The target is a DUF3873 domain-containing protein.

Target sequence: MATKMNENGVSTCKTGEKYEKFQMTVGRKRRTFYHYDYRDTADNELFSCVKPTLEECRRQCNEWLKKKEDKK

Starting minibinder: MSEEEKMVEALEEYSRRRRRAIEEARSVAEAKAAGRRIIREVMASPIAQSLSPGNRREVARIIGGIQGRKMRAWMEEEFPELFQ

Here is the predicted structure of the unmutated complex.
Amino acid sequence: MATKMNENGVSTCKTGEKYEKFQMTVGRKRRTFYHYDYRDTADNELFSCVKPTLEECRRQCNEWLKKKEDKK
Amino acid sequence: MSEEEKMVEALEEYSRRRRRAIEEARSVAEAKAAGRRIIREVMASPIAQSLSPGNRREVARIIGGIQGRKMRAWMEEEFPELFQ
Repeated sequence: MATKMNENGVSTCKTGEKYEKFQMTVGRKRRTFYHYDYRDTADNELFSCVKPTLEECRRQCNEWLKKKEDKK
Repeated sequence: MSEEEKMVEALEEYSRRRRRAIEEARSVAEAKAAGRRIIREVMASPIAQSLSPGNRREVARIIGGIQGRKMRAWMEEEFPELFQ
């Protein structure tokens, strides 16, 4: 059995990105979201966010990485 | 702030709090206790308390599911012999 999320989406992200797609009911509508983690191996810090698309998660992660570089 | 935005913020707050306490735990019991405490703290926050009751229950359901999956993954990494 492929582990549903261990290698691909559980937020114990040891290297790189991990994410999990999930659904949330808001009022009467069911909306899809991603719980996204990224482990920066340079300093072992973890970025996490929840966004409707993976593209948005990655964009936010890249902004976080840029802010870290700007701080040295 | 819309109901959806509040729900997302509560989920993000859970994620920010979870990382350190659960992953630094030295036992399954410590990790479970930390997870329960963090869920309690997030659900007691002003943002979570401002949600409608139905939406607040949905956030709790989602956080509980995430917590369970993270706990399982953490146990598999820290104690792989238990999953042979």

All structures and binding outcomes here are computer predictions, not measurements.

## Candidate 1: position 58

Changing binder Glu58 to Ile was strongly disfavored by the calculation. The glutamate had hydrogen-bonded to the backbone of target Thr25, which isoleucine's side chain cannot do, and no reliable binding pose emerged.

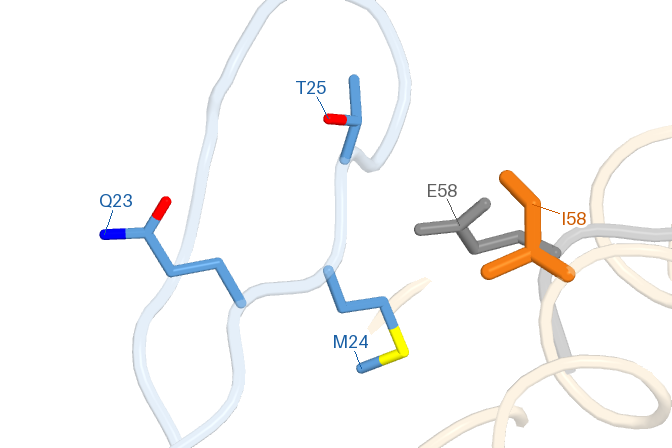
Glu58 to Ile near target Gln23, Met24 and Thr25, with the old side chain gray, the new one orange and target residues blue. Throughout, dashed lines are the polar contacts of just the one model drawn; some don't hold up in repeat predictions, and the text doesn't count them.

## Candidate 2: position 4

Binder Glu4 to Trp was expected to reduce affinity. Like the glutamate, the ring touched target Val26 and Phe33, and it reached further along their strands. However, it gave up a salt bridge to target Arg31, and the binder shifted, breaking another between its Arg69 and target Glu20.

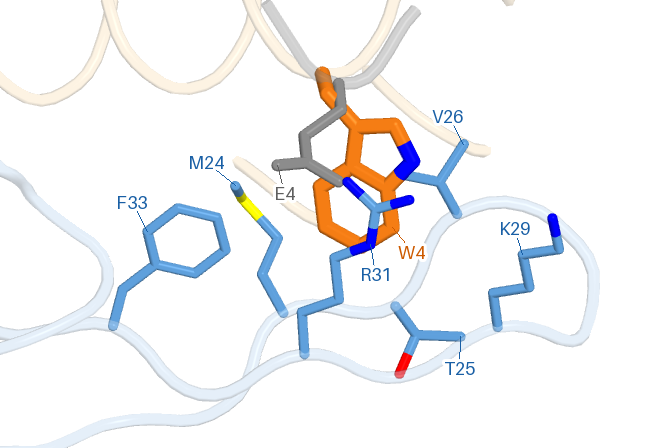
Glu4 to Trp beside target Val26, Arg31 and Phe33.

## Candidate 3: position 36

Binder Arg36 to Glu left predicted affinity about the same and was not kept. Neither side chain made lasting contact with the target, which probably explains why reversing the charge mattered so little.

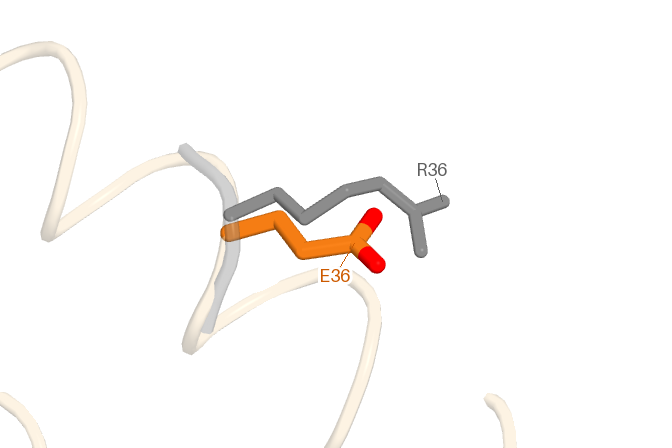
Arg36 to Glu, with no target residue close enough to show.

## Candidate 4: position 19

The calculation favored binder Arg19 to Leu, making this the best design so far. The arginine had rested against target Leu46 but sat near another positive charge, target Arg39. Leucine kept the Leu46 contact in a shifted pose, and removing the repulsion probably accounted for the gain.

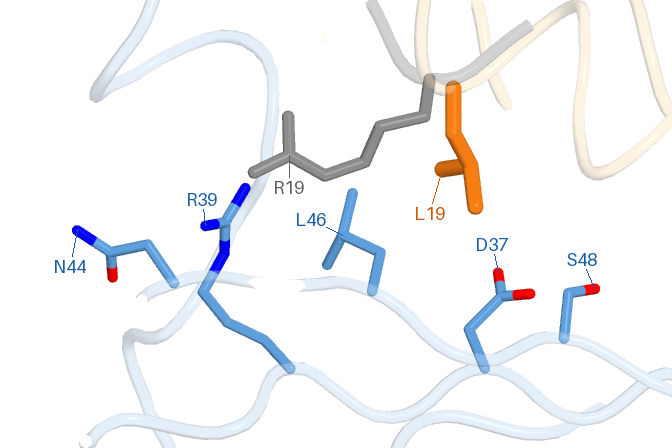
Arg19 to Leu near target Arg39 and Leu46.

## Candidate 5: positions 4, 22 and 79

Together, binder Glu4 to Tyr, Ile22 to Asp and Phe79 to Tyr were expected to reduce affinity. Asp22 gained a hydrogen bond to the backbone of target Ser11, while Tyr79 had no stable contact. Tyr4, like tryptophan earlier, retained packing but lost the salt bridge to target Arg31, a possible shared cause.

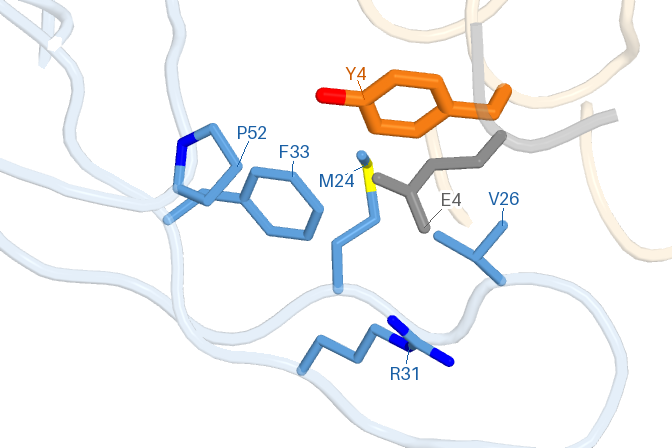
Glu4 to Tyr beside target Val26, Arg31 and Phe33.

## Candidate 6: positions 22, 24 and 58

Binder Ile22 to Leu, Glu24 to Tyr and Glu58 to Leu were heavily disfavored by the calculation. No dependable pose was found. Positions 22 and 24 had made little or no contact, so suspicion fell on again losing the hydrogen bond from Glu58 to target Thr25.

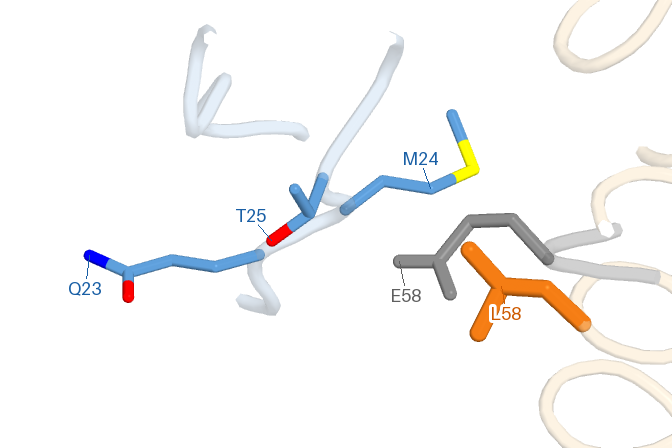
Glu58 to Leu near target Gln23, Met24 and Thr25.

## Candidate 7: positions 11, 12 and 78

With binder Leu11 to Glu, Glu12 to Lys and Glu78 to Lys, affinity was expected to fall sharply. The model could not place the binder confidently. Leu11 had nestled against target Phe22, Met24 and Val50, a greasy patch ill suited to a charge, and Glu12 had hydrogen-bonded to that valine's backbone. Either disruption could have been costly.

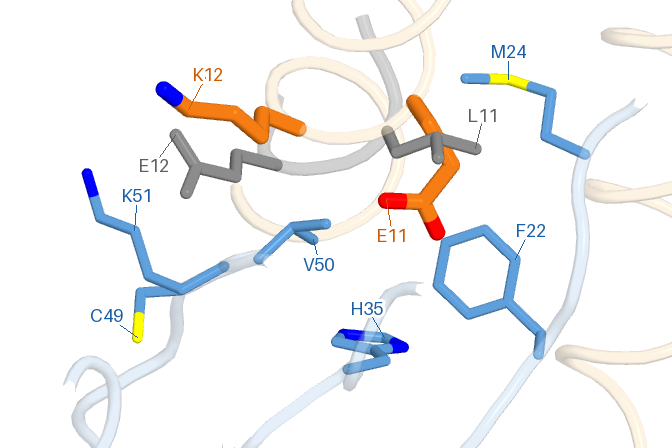
Leu11 to Glu and Glu12 to Lys near target Phe22, Met24 and Val50.

## Candidate 8: position 55

The calculation strongly disfavored binder Asn55 to Trp. The asparagine had hydrogen-bonded to the backbone of Gly27 in a target loop. Tryptophan yielded no convincing pose, which could have reflected either the missing bond or the ring's bulk.

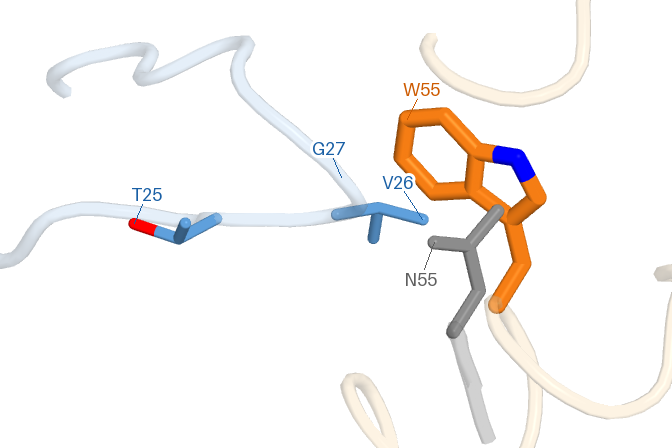
Asn55 to Trp beside target Thr25, Val26 and Gly27.

## Candidate 9: position 55 again

Binder Asn55 to Gly made little difference to predicted affinity and was not adopted. Glycine also lost the bond to target Gly27, suggesting that the bond was dispensable and that tryptophan's problem had been size.

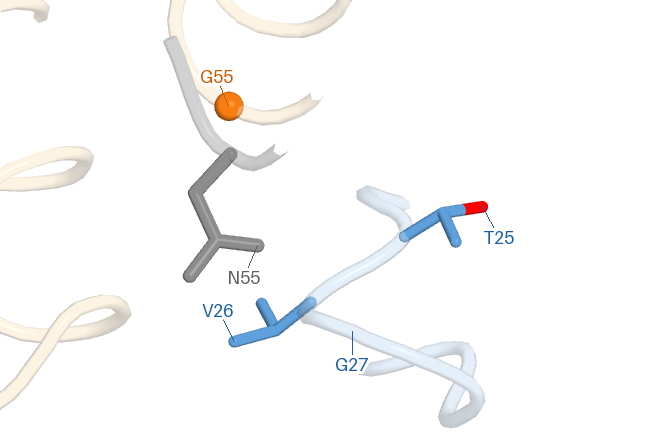
Asn55 to Gly beside target Thr25, Val26 and Gly27.

## Candidate 10: positions 19, 26 and 58

The calculation was indifferent to binder Leu19 to Phe, Arg26 to Trp and Glu58 to Ser, so Leu19 and the others stayed. Phe19 reached beyond target Leu46 to Thr3, Ser11 and Asp37, but other packing was lost as the binder moved. Trp26 made no stable contact. Ser58 preserved the bond to target Thr25, hinting that hydrogen bonding mattered more there than charge.

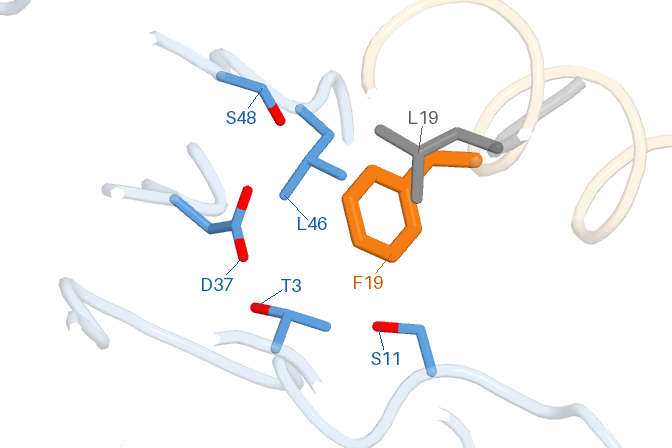
Leu19 to Phe among target Thr3, Ser11, Asp37 and Leu46.

## Candidate 11: positions 26, 55 and 69

Binder Arg26 to Met, Asn55 to Lys and Arg69 to Lys were expected to reduce affinity greatly. Met26 stayed off the interface, and Lys69 kept the salt bridge to target Glu20 but not the packing. Lys55 bonded to the backbone of target Thr25 instead of Gly27, and the pose moved. Crowding at position 55 was possible, but the contacts did not clearly explain so large a drop.

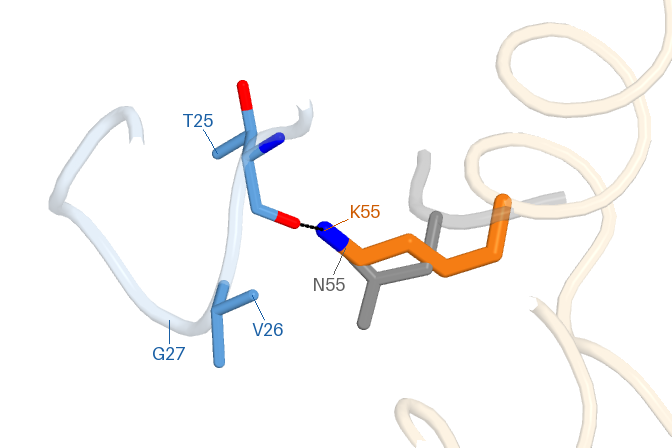
Asn55 to Lys beside target Thr25, Val26 and Gly27.

## Candidate 12: positions 74, 77 and 78

Predicted affinity held roughly level with binder Trp74 to Phe, Glu77 to Met and Glu78 to Lys, and none was retained. Phe74 and Met77 replaced glancing contacts with packing on target Thr12 and Lys14, respectively, while position 78 let go of target Met5. These gains and losses may have canceled.

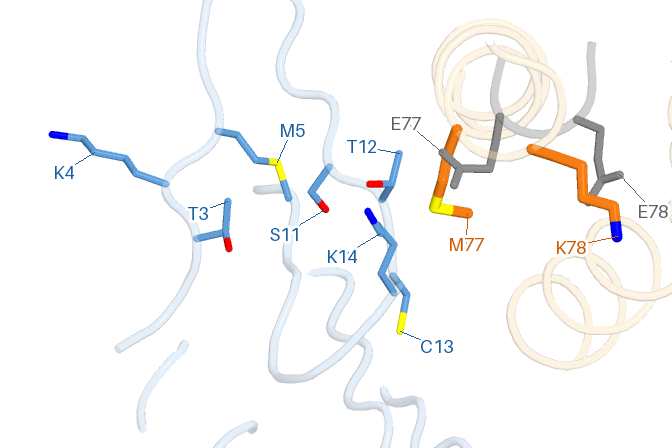
Glu77 to Met and Glu78 to Lys near target Met5, Thr12 and Lys14.

## Candidate 13: positions 11, 62 and 73

Binder Leu11 to Met, Ile62 to Pro and Ala73 to Glu were disfavored by the calculation. Met11 and Pro62 both still lay against target Phe22 and Met24, and Glu73 only grazed the target. The contacts explained little, though proline may have strained the binder's fourth helix.

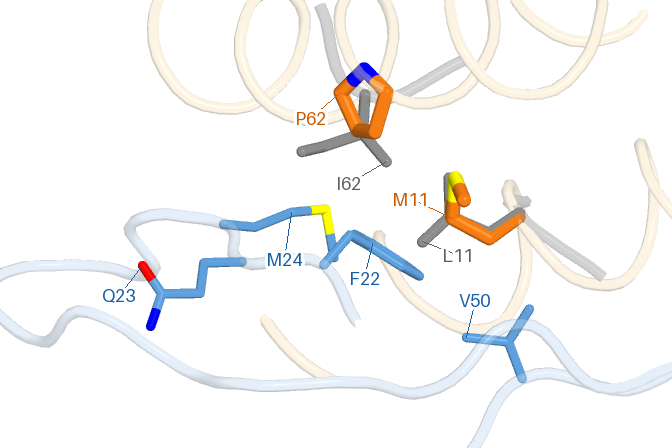
Leu11 to Met and Ile62 to Pro against target Phe22, Met24 and Val50.

## Candidate 14: positions 7, 15 and 69

A steep reduction in affinity was expected from binder Met7 to Phe, Ser15 to Gln and Arg69 to Ser. Met7 had packed against target Met24 and Val26, Ser15 had hydrogen-bonded to target His35, and Arg69 had paired with target Glu20. Without a trustworthy new pose, no single change could be blamed.

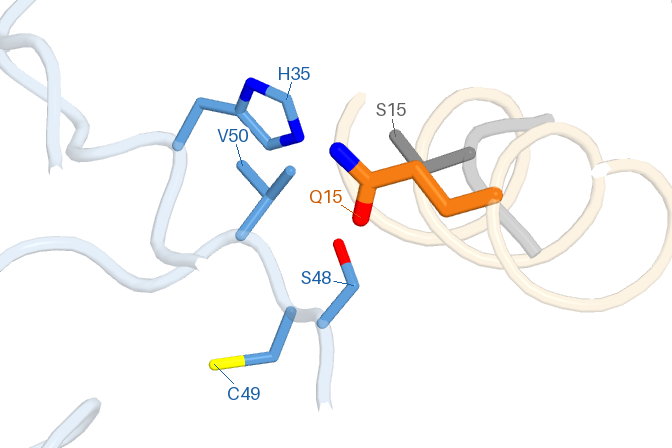
Ser15 to Gln near target His35, Ser48 and Val50.

## Candidate 15: positions 23, 62 and 69

Binder Glu23 to Met, Ile62 to Gln and Arg69 to Phe were expected to enhance affinity greatly, and this became the best design so far. Met23 traded a salt bridge with target Arg39 for packing on Arg39 and Leu46. Gln62 kept isoleucine's contacts with target Phe22 and Met24 and added a hydrogen bond to the backbone of target Gln23.

Phe69 spread across target Val10, Lys18, Tyr19, Glu20 and His35, while binder Arg72 took over the salt bridge to Glu20 in the shifted pose. Any of the three changes could have contributed.

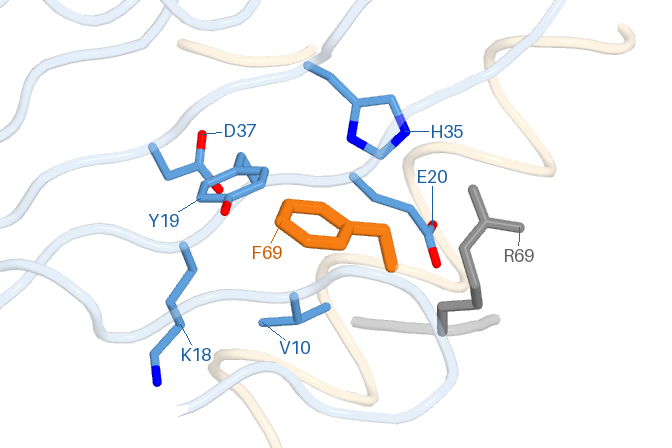
Arg69 to Phe among target Val10, Lys18, Tyr19, Glu20 and His35.

## Candidate 16: positions 15, 20 and 73

The calculation disfavored binder Ser15 to Lys, Arg20 to Gln and Ala73 to His. Lys15 turned serine's hydrogen bond with target Asp37 into a salt bridge. But Gln20 lost a light touch on target Leu46, and His73 lost alanine's packing and backbone hydrogen bond with target Lys18, perhaps outweighing that gain.

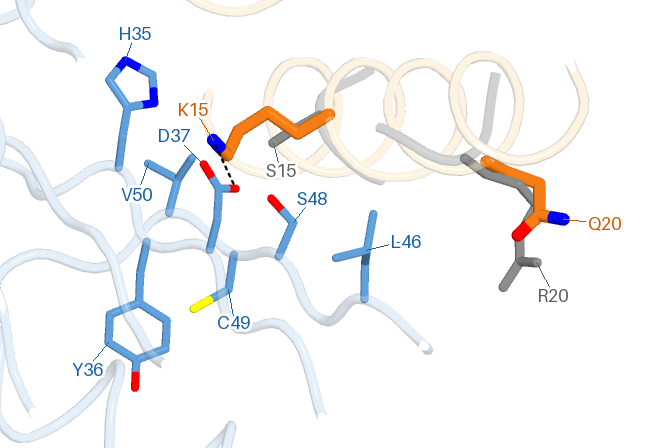
Ser15 to Lys and Arg20 to Gln near target His35, Asp37 and Leu46.

## Candidate 17: positions 15, 20 and 68

Binder Ser15 to Lys, Arg20 to Gln and Gly68 to Glu were expected to reduce affinity. Lys15 again paired with target Asp37, while Gln20 and Glu68 made no lasting contact. The binder shifted, and its Phe69 slipped off target Lys18 and Tyr19. Either change shared with the previous candidate could have been responsible.

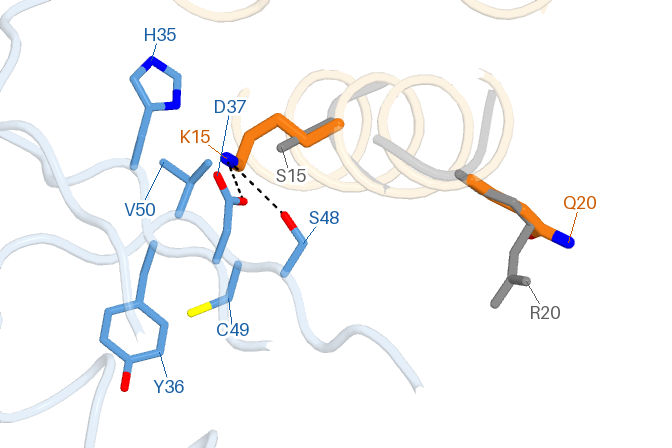
Ser15 to Lys and Arg20 to Gln near target His35 and Asp37, with the old binder overlaid on the new pose.

## Candidate 18: positions 15, 70 and 82

Binder Ser15 to Lys, Lys70 to Tyr and Leu82 to Glu were favored by the calculation and carried forward. Lys15 formed its salt bridge with target Asp37, and Tyr70 replaced the old lysine's bridge to that aspartate with a hydrogen bond. Position 82 stayed out of contact. Lys15 may have worked better without a second lysine competing for Asp37, or Gln20 may have been the earlier liability.

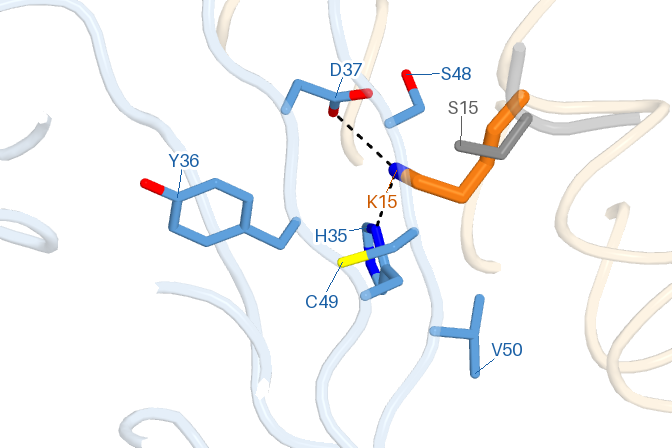
Ser15 to Lys beside target His35 and Asp37.

## Candidate 19: positions 62, 69 and 74

The calculation strongly disfavored binder Gln62 to Tyr, Phe69 to Tyr and Trp74 to Lys. Tyr62 lost target Met24 and the bond to Gln23. Tyr69 touched target Glu20, whereas Phe69 no longer had stable contacts in the best design so far. Lys74 abandoned tryptophan's packing on target Lys18, Asp37 and Arg39, perhaps repelled by the positive charges. Salt bridges from binder Glu77 and Glu78 to target Lys18 and Arg39 also disappeared.

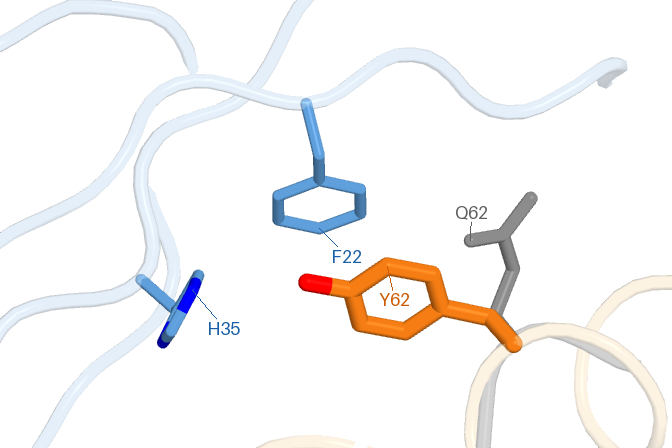
Gln62 to Tyr near target Phe22 and His35, with the old binder overlaid on the new pose.

## What the predictions favor

Candidate 18 was the best overall, with a confidently modelled interface and much higher predicted affinity than the start. It carried Lys15, Leu19, Met23, Gln62, Phe69, Tyr70 and Glu82.

Final sequence: MSEEEKMVEALEEYKRRRLRAIMEARSVAEAKAAGRRIIREVMASPIAQSLSPGNRREVARQIGGIQGFYMRAWMEEEFPEEFQ

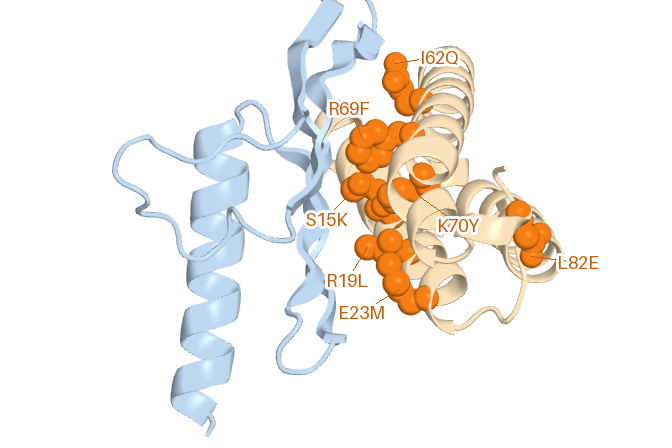
The final complex, with the target pale blue, the binder pale orange and changed side chains as orange spheres.

The predictions favor laying the binder's first and fourth helices across the target's strands. Hydrophobic binder residues 7, 8 and 11 cover target Phe22, Met24, Val26, Phe33 and Val50, while uncharged residues 19 and 23 suit target Leu46 beside Arg39. Polar side chains at binder positions 12, 58 and 62 bond to the target's backbone, most persuasively at 58.

Binder Glu4, Glu77 and Glu78 meet target Arg31, Lys18 and Arg39, respectively, with Trp74 packed against the latter two. Lys15 and Tyr70 share target Asp37, though the evidence for them, as for several other positions, comes only from combined changes.

The predictions argue against aromatics at binder position 4, arginine at 19, bulk at 55 and purely hydrophobic side chains at 58. More tentatively, they discourage a charge at 11, proline or tyrosine at 62 and lysine at 74.